Student: What is the target, and where does the binder sit?

Tutor: It is a CYTH domain-containing protein from Microbacteriaceae, possibly one domain of it. The site spans its N-terminal segment and nearby strands, helices and loops. Every structure and binding outcome here is a prediction from a modeled interface, not a measurement.

Student: The target sequence is: MTFHGAISTVEVERKYAVDEGRTLPSGTDFATIGCSVDPAERHSMQATYFDTPDGALAAQRLALRRRIGGKDAGWHLKSKGDDGAHELLWPDSQEMPDGVREVLREKFGENEGHDQRGSDTAAPRVNAIATLHTIRDTTVVRNSDGEAIIELADDTVDATNELTGRRQQWREWEAELLPAAGSDAATGAKLLDLVEPLLVAAGATRVRGTSKIQRAMRQEAEER

The starting binder, a nanobody, is: EVQLVESGGGLVEAGGSLRLSCVASGLTVSLDESAWFRQVPGQEREFVSHINGILGLTYYADSVKGRFTISRDNAKNAMYLQMNELKPDDTAVYYCAAQTLTFREKILLSEFNFWGQGTQVTVSS

Structure prediction before any mutation:
Amino acid sequence: MTFHGAISTVEVERKYAVDEGRTLPSGTDFATIGCSVDPAERHSMQATYFDTPDGALAAQRLALRRRIGGKDAGWHLKSKGDDGAHELLWPDSQEMPDGVREVLREKFGENEGHDQRGSDTAAPRVNAIATLHTIRDTTVVRNSDGEAIIELADDTVDATNELTGRRQQWREWEAELLPAAGSDAATGAKLLDLVEPLLVAAGATRVRGTSKIQRAMRQEAEER
Amino acid sequence: EVQLVESGGGLVEAGGSLRLSCVASGLTVSLDESAWFRQVPGQEREFVSHINGILGLTYYADSVKGRFTISRDNAKNAMYLQMNELKPDDTAVYYCAAQTLTFREKILLSEFNFWGQGTQVTVSS
């Protein structure tokens, strides 16, 4: 029996825009809210994003990527929300996993799955649409009991839109709930609310509704 | 605490239909991953169907493909198994299973932490 060979996970996070030169709040700042922070760890990550030329996955609020580097290298299929994502994860591989193709076939290909003449499969054909290189410094926020509740990420992003050749660079921060924060959305939101004033005081501005891939694919004048 | 309650089982003649229901209760419950299994006494539990409520994906065992349909109703925190064209070989106790995810917890899709008590389906010839 096969469940497409995937691991399921939920990511609840908030994203922040920051200017060049800004740094995350210090351990002293976090101590004012009863928290501590671990030393930062640096990761170099590359992600290749895939979609149809007309954005069929994006139209369903889905993102498909292959990530190299960082903690979760591999193939990811994400369903995007305003403040988080739900993901299926596969181990890294040079070729798209069969499980990914099966999911795409089931999600998009049923209307075309009756082609009996041996053309390419009912699953939509996807191609690389963007490449992102991210330098990520991560740290863990711990509550007064020492439990890891939030992971902060300080990202420097270099993105190439493979359809247009446009290149963009930006900084952003992310605050992501960790398992010790539980599973309840309202409780998780309160923890993020506790941390957010420190990020804002350090120069961050909350960003809603725009993912890295959405930013990488937008035309600046048309999306203002 | 999560509790799963199945209903809809019973006795039906071959070729007939039944609709199983599974309702989850609990303040923190979301049916992120939901499935049906079945078991004949003396045999191992058999996978029947799975639905991923987040991505809207469904999966069926070959033995039930085309005859059974899994669905869910998020507002009622419930999932269903519509069973059509029933055969005597479908006779079993049917169990619903579910999984909720804590933030950033990684769960293999074949693993379920919550199980119902089971409902008997008997298909007579």
């Amino acid at each position: 029996m096969t469940f497409h060979g995937a691991i399921s996970t939920v990511e609840v996070e908030r994203k922040y825009a920051v200017d060049e030169g800004r740094t995350l709040p210090s351990g002293t700042d976090f101590a004012t809210i009863g928290c501590s922070v671990d030393p930062a760890e640096r990761h170099s990550m590359q992600a290749t994003y895939f979609d149809t030329p007309d954005g069929a996955l994006a139209a369903q609020r889905l993102a498909l990527r292959r990530r190299i580097g960082g903690k979760d290298a591999g193939w990811h299929l994400k369903s995007k929300g305003d403040d988080g994502a739900h993901e299926l994860l596969w181990p890294d591989s040079q070729e798209m996993p069969d499980g990914v193709r099966e999911v795409l076939r089931e999600k998009f290909g049923e209307n075309e799955g009756h082609d009996q003449r041996g053309s390419d499969t009912a699953a939509p054909r996807v191609n690389a649409i963007a490449t992102l290189h991210t330098i990520r410094d991560t740290t863990v926020v711990r509550n007064s009991d020492g439990e890891a509740i939030i992971e902060l990420a300080d990202d420097t992003v270099d993105a190439t839109n493979e359809l247009t050749g446009r290149r963009q660079q930006w900084r952003e921060w992310e605050a992501e709930l960790l398992p010790a924060a539980g599973s309840d959305a309202a409780t998780g939101a309160k923890l993020l609310d506790l941390v957010e004033p420190l990020l804002v005081a350090a120069g961050a501005t909350r960003v809603r509704g725009t993912s890295k891939i959405q930013r990488a694919m937008r035309q600046e004048a048309e999306e203002r | 605490e999560v509790q799963l309650v199945e209903s809809g089982g019973g006795l039906v003649e071959a070729g007939g239909s039944l609709r199983l229901s599974c309702v989850a209760s609990g303040l923190t419950v979301s049916l992120d991953e939901s499935a049906w299994f079945r078991q004949v006494p003396g045999q191992e539990r058999e996978f029947v169907s799975h639905i991923n409520g987040i991505l809207g994906l469904t999966y069926y065992a070959d033995s039930v493909k085309g005859r059974f349909t899994i669905s869910r109703d998020n507002a009622k925190n419930a999932m269903y198994l519509q069973m059509n064209e029933l055969k005597p070989d479908d006779t079993a106790v049917y169990y619903c299973a579910a999984q909720t995810l804590t933030f950033r917890e990684k769960i293999l899709l074949s693993e379920f932490n919550f199980w119902g008590q089971g409902t008997q389906v008997t298909v007579s010839s």

Numbering runs sequentially along each chain, with no antibody scheme. Each trial is compared with the parent, the best design so far. What does K106F+L108I do in CDR3?

Tutor: It ranks lower. In the parent, Lys106 lies against target Ile7 and Leu89 and forms a salt bridge with Asp72, while binder Leu108 only grazes the target. Phenylalanine cannot make that salt bridge, which may matter, but the variant has no reliable pose to check.

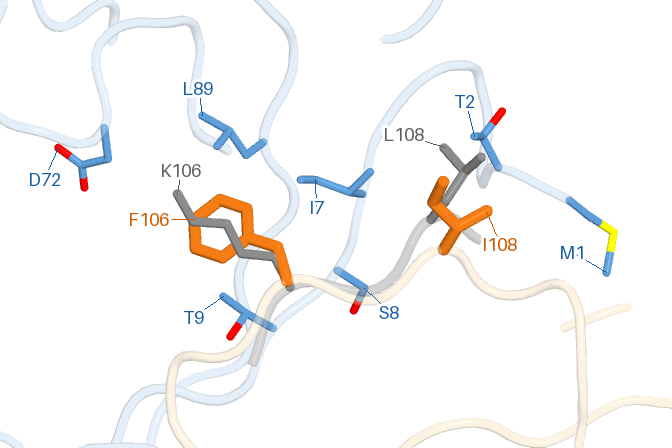
K106F+L108I near target Ile7, Asp72 and Leu89, with old side chains gray, new ones orange and target residues blue. Only one of the repeated predictions is pictured each time, with dashes for its possible hydrogen bonds; the text follows the consensus of the predictions, so the two can differ.

Student: What about I107V+L109F?

Tutor: The pair is predicted to bind worse. Binder Ile107 makes a backbone hydrogen bond with target Ser8, and binder Leu109 rests on target Phe3 and Ser8. A rigid ring might crowd that spot, though the variant's placement is too uncertain to tell.

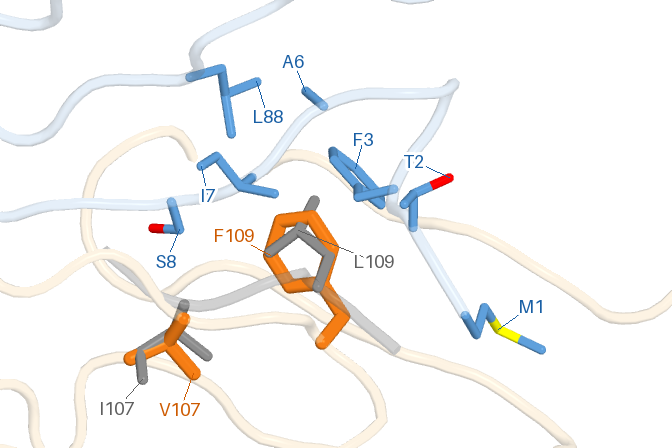
I107V+L109F near target Phe3, Ser8 and Leu88.

Student: And K106L alone?

Tutor: It is expected to hurt, so the starting design remains the parent. No dependable pose emerges. Leucine offers hydrocarbon without charge, so both replacements of Lys106 suggest that pairing with target Asp72 matters.

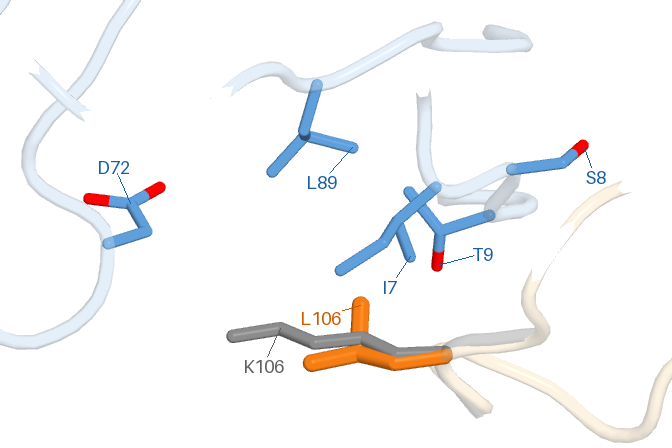
K106L beside target Ile7, Asp72 and Leu89.

Student: What happens with I54G, in CDR2?

Tutor: It ranks higher and becomes the parent. Ile54 leans on target His86, whereas Gly54 makes backbone hydrogen bonds to target Ser79 and His86. Neighboring binder Leu55 gains contact with target Lys78 but loses its hydrogen bond to Lys107. Glycine's small size and flexibility may let the loop settle closer.

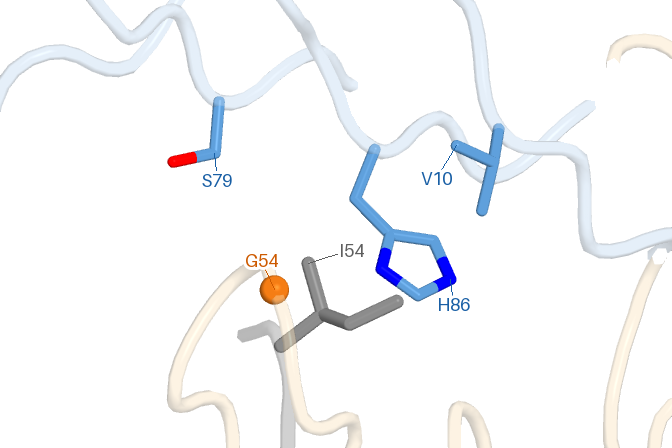
I54G beside target Ser79 and His86.

Student: How does Y59H fare?

Tutor: It ranks about level and is not kept. Tyr59 touches target Thr2 and Phe3 and hydrogen-bonds to Glu102. Histidine touches target Phe3 and His4 and bonds to Glu106 instead, apparently an even trade between glutamates on one helix.

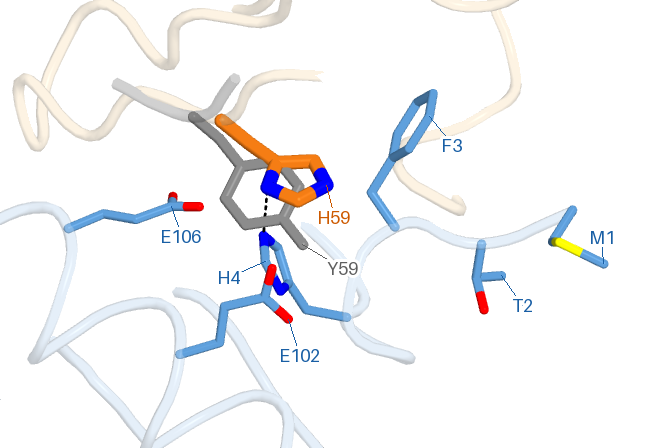
Y59H with target Phe3, His4, Glu102 and Glu106.

Student: And L57V+L109V?

Tutor: This is predicted to strengthen binding, and both substitutions are carried forward. In CDR2, position 57 keeps target Val103 and trades Lys107 for Phe3. In CDR3, Val109 loses target Leu88 but retains Phe3, Ser8 and a backbone bond with Ala6. Binder Leu55 regains its bond to target Lys107, while binder Gly54 loses the one to target His86. Shorter hydrophobic side chains may fit better around target Phe3, but neither can be credited alone.

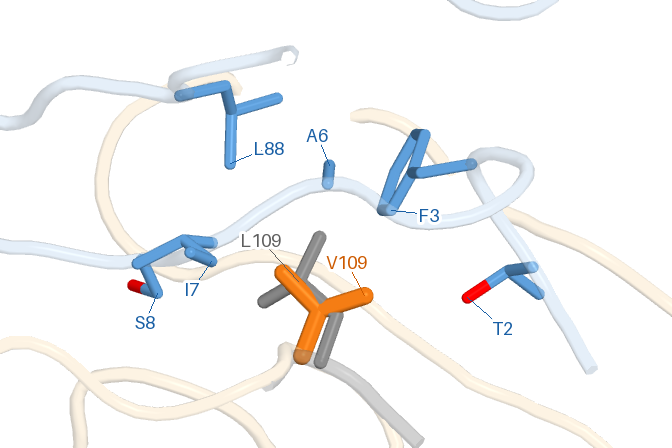
L109V with target Phe3, Ala6, Ser8 and Leu88.

Student: What does E105R+V109I do?

Tutor: It ranks far lower. Glu105 has a backbone hydrogen bond to target Thr9, which arginine merely brushes. Ile109 keeps target Phe3 but loses Ser8 and the backbone bond with Ala6. New hydrogen bonds from binder Asn52 and Thr58 suggest a shifted pose, at the expense of CDR3's pairing with the target's N-terminal segment.

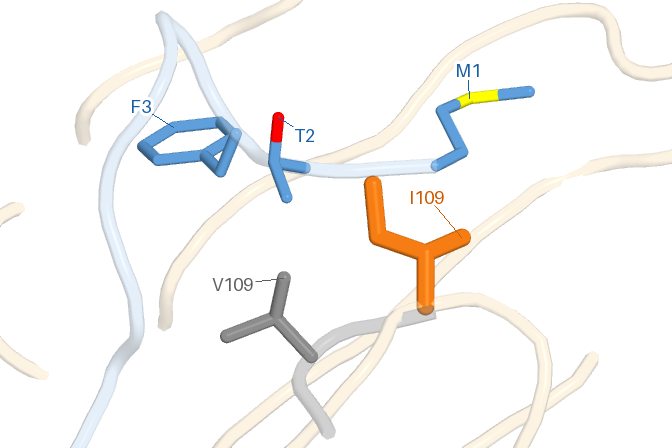
V109I near target Met1, Thr2 and Phe3, with the old binder laid onto the new pose.

Student: How about L55V+F103Y?

Tutor: It is predicted to bind much worse, with no trustworthy pose. The parent's Leu55 nestles against target Leu77, Ser79 and Leu88. Its Phe103 sits among target Val12, Leu177, Gly188 and the stretch from Ala181 to Asp184. Valine may fall short of the first patch, or tyrosine's hydroxyl may fit poorly in the second.

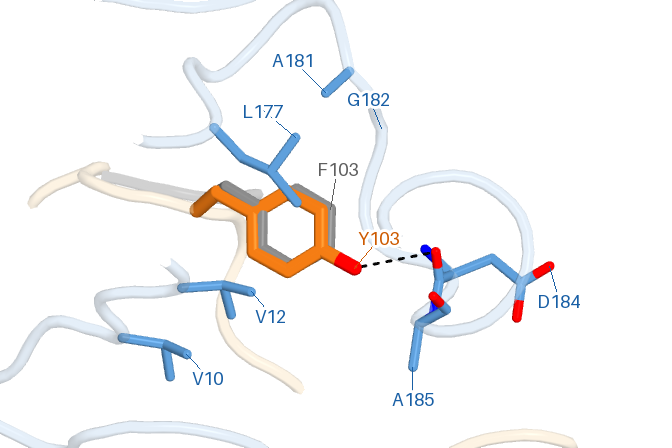
F103Y among target Val12, Leu177, Ala181 and Gly182.

Student: And R104K+L108P?

Tutor: Predicted binding is about unchanged, and the parent stays. Like arginine, Lys104 forms salt bridges with target Glu151 and Glu176 and a backbone bond with Val10, so either positive side chain seems to serve. Pro108 rests on target Ile7, which leucine only skims.

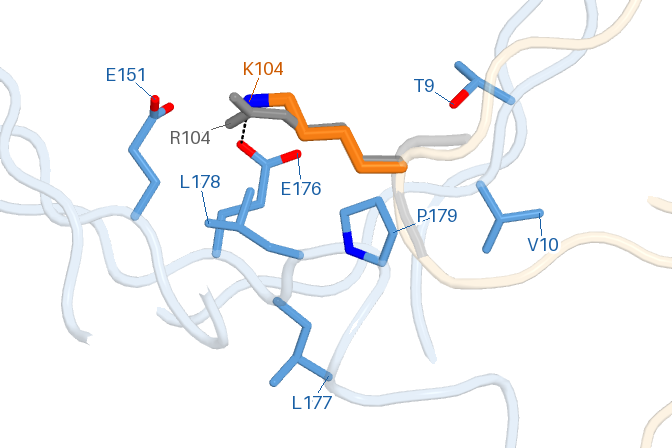
R104K with target Val10, Glu151 and Glu176.

Student: What about L55G+F103W?

Tutor: That is expected to hurt greatly, and the binder cannot be placed with confidence. Glycine removes the side chain that meets target Leu77 and Leu88, while tryptophan may be too large for the pocket by target Val12 and Leu177. Either could be responsible.

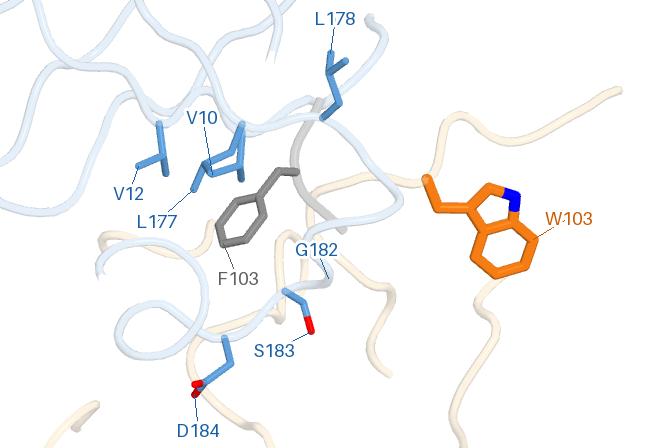
F103W near target Val12, Leu177 and Gly182, with the variant laid onto the parent's pose.

Student: What comes of V29R+S110D?

Tutor: It is predicted to bind better and becomes the parent. In CDR1, Val29 touches target Ser183, while Arg29 reaches target Val10. In CDR3, Ser110 contacts target Met1, which Asp110 scarcely meets. Binder Thr28 gains a hydrogen bond to target Ser183, and binder Val109 picks up target Leu88. The benefit may come from these indirect adjustments, since neither new charge forms a salt bridge with the target.

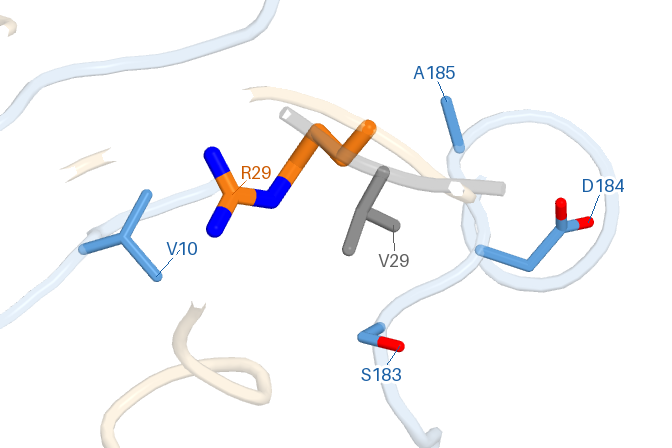
V29R near target Val10 and Ser183.

Student: And I107V by itself?

Tutor: It ranks about the same and is not adopted. The bond with target Ser8 persists, as it needs only the backbone. This points toward L109F as the trouble in the earlier pair, although the parent has since changed.

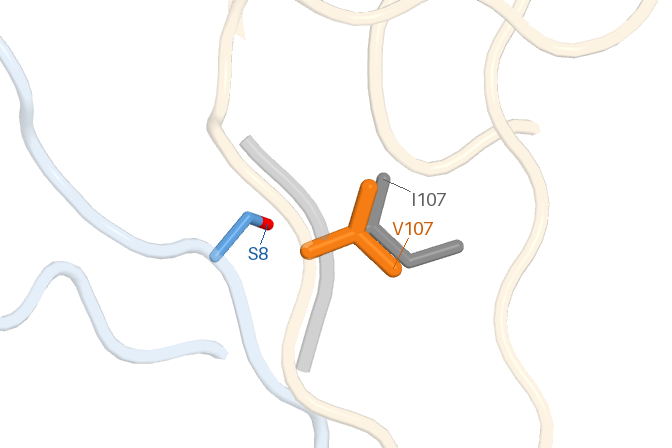
I107V beside target Ser8.

Student: How does T102K+K106L do?

Tutor: It is predicted to weaken binding. Position 102 keeps target Gly182 and swaps Ser183 for Pro179. Leu106 touches target Ile7 and Thr9 but loses Leu89 and the Asp72 salt bridge. The contacts just gained by binder Thr28 and Val109 also disappear. This agrees with K106L alone, leaving the effect of T102K unclear.

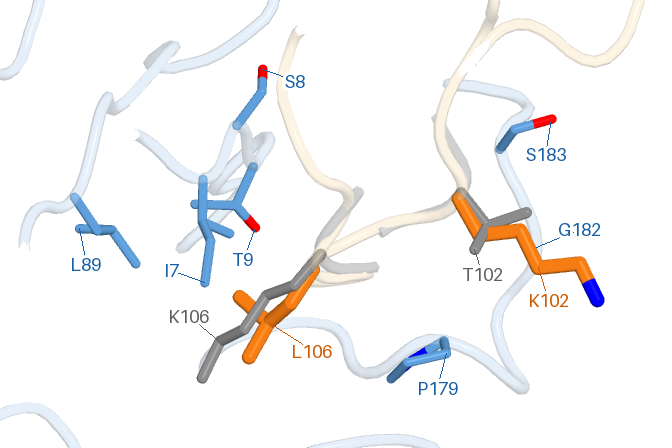
T102K+K106L with target Ile7, Thr9, Leu89, Pro179 and Gly182.

Student: What about Y59L?

Tutor: It is expected to make little difference, so tyrosine stays. Contacts move from target Phe3 and Glu102 to Thr2 and His4. With histidine also neutral, this position appears tolerant.

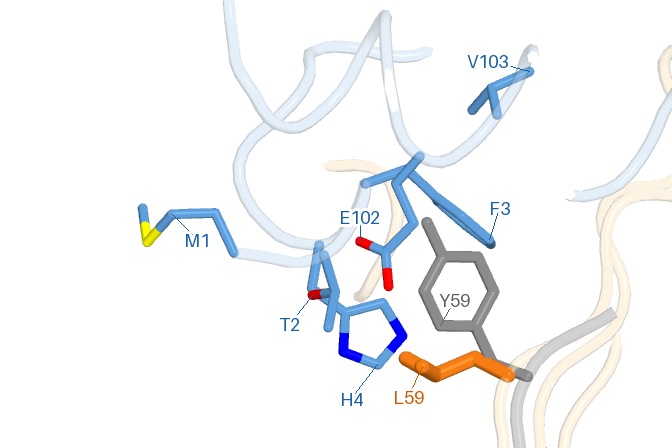
Y59L with target Thr2, Phe3, His4 and Glu102.

Student: And G54E+F103M?

Tutor: The pair ranks much lower and yields no reliable pose. Glutamate adds bulk and charge where Gly54 bonds to target Ser79. Methionine is hydrophobic, but may not fill the pocket by target Val12 as a flat ring does. Their effects cannot be separated.

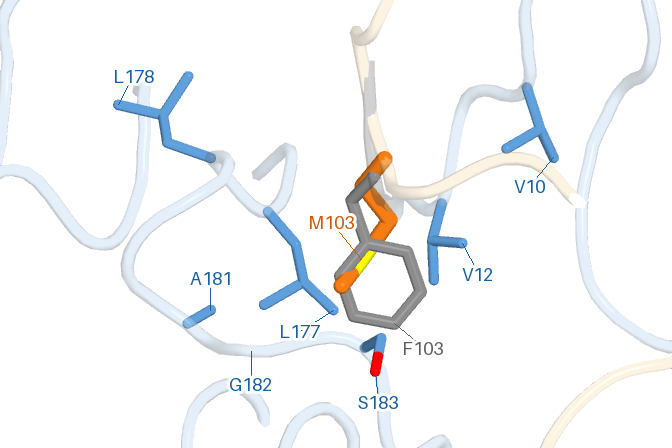
F103M among target Val12, Leu177, Ala181 and Gly182.

Student: What does L55Q+T58I do?

Tutor: It is predicted to weaken binding sharply, again leaving the pose uncertain. Binder Thr58 hardly reaches target Glu106, so the likelier cause is polar glutamine facing target Leu77 and Leu88, though T58I may contribute.

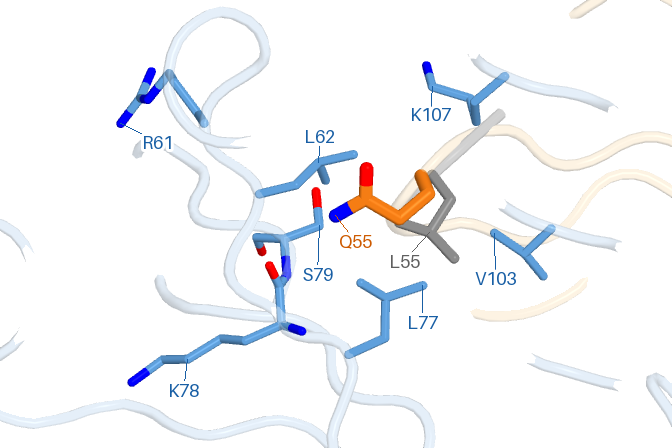
L55Q near target Leu77, Ser79 and Lys107, with the variant laid onto the parent's pose.

Student: And F103R?

Tutor: It is predicted to bind far worse. Arginine still touches target Val12 and Leu177 and hydrogen-bonds to the backbone of Gly182, Ser183 and Asp184, but loses Ala181 and Gly188. Binder Thr28, Arg29 and Asn52 lose contacts too. The new bonds probably cannot repay the cost of putting a charge in a partly hydrophobic pocket.

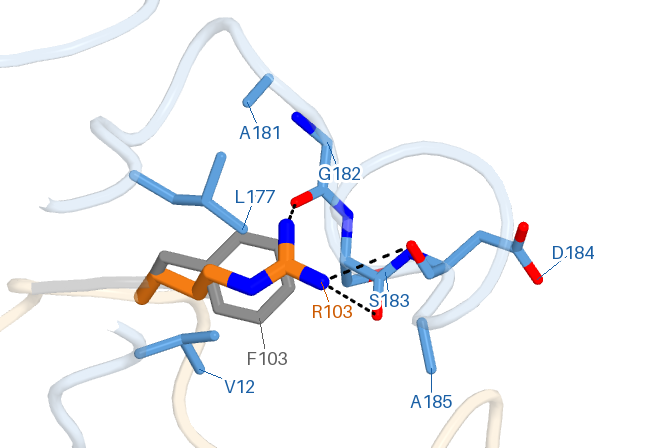
F103R among target Val12, Leu177, Gly182, Ser183 and Asp184.

Student: Which design is best overall?

Tutor: The one carrying V29R+I54G+L57V+L109V+S110D ranks far higher than the start, and its interface is confidently predicted. Its sequence is: EVQLVESGGGLVEAGGSLRLSCVASGLTRSLDESAWFRQVPGQEREFVSHINGGLGVTYYADSVKGRFTISRDNAKNAMYLQMNELKPDDTAVYYCAAQTLTFREKILVDEFNFWGQGTQVTVSS

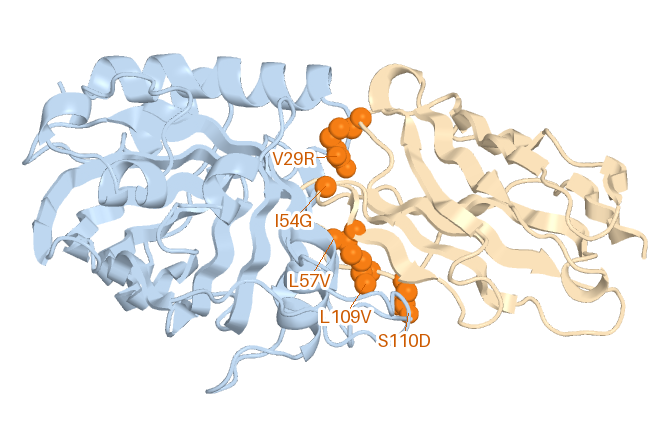
The final complex, with the target pale blue, the binder pale orange and side chains that differ from the start as orange spheres.

Student: So what does this target want from a binder?

Tutor: The predictions favor a CDR3 whose backbone pairs with target Ala6, Ser8 and Val10. Along it, they favor phenylalanine at 103 for the pocket by target Val12 and Leu177, a positive charge at 104 for target Glu151 and Glu176, and lysine at 106 for target Asp72.

In CDR2, they favor glycine at 54 and apparently leucine at 55, though Leu55 is only ever replaced alongside another residue. Valines at 57 and 109 are favored as a pair around target Phe3, and so is binder Arg29 together with Asp110. Binder positions 59, 107 and 108 tolerate some variation.

The clearest things to avoid are arginine at 103 and losing the charge at 106. Paired substitutions also argue, less directly, against other replacements of Phe103, smaller or polar residues at 55, and enlarging Val109.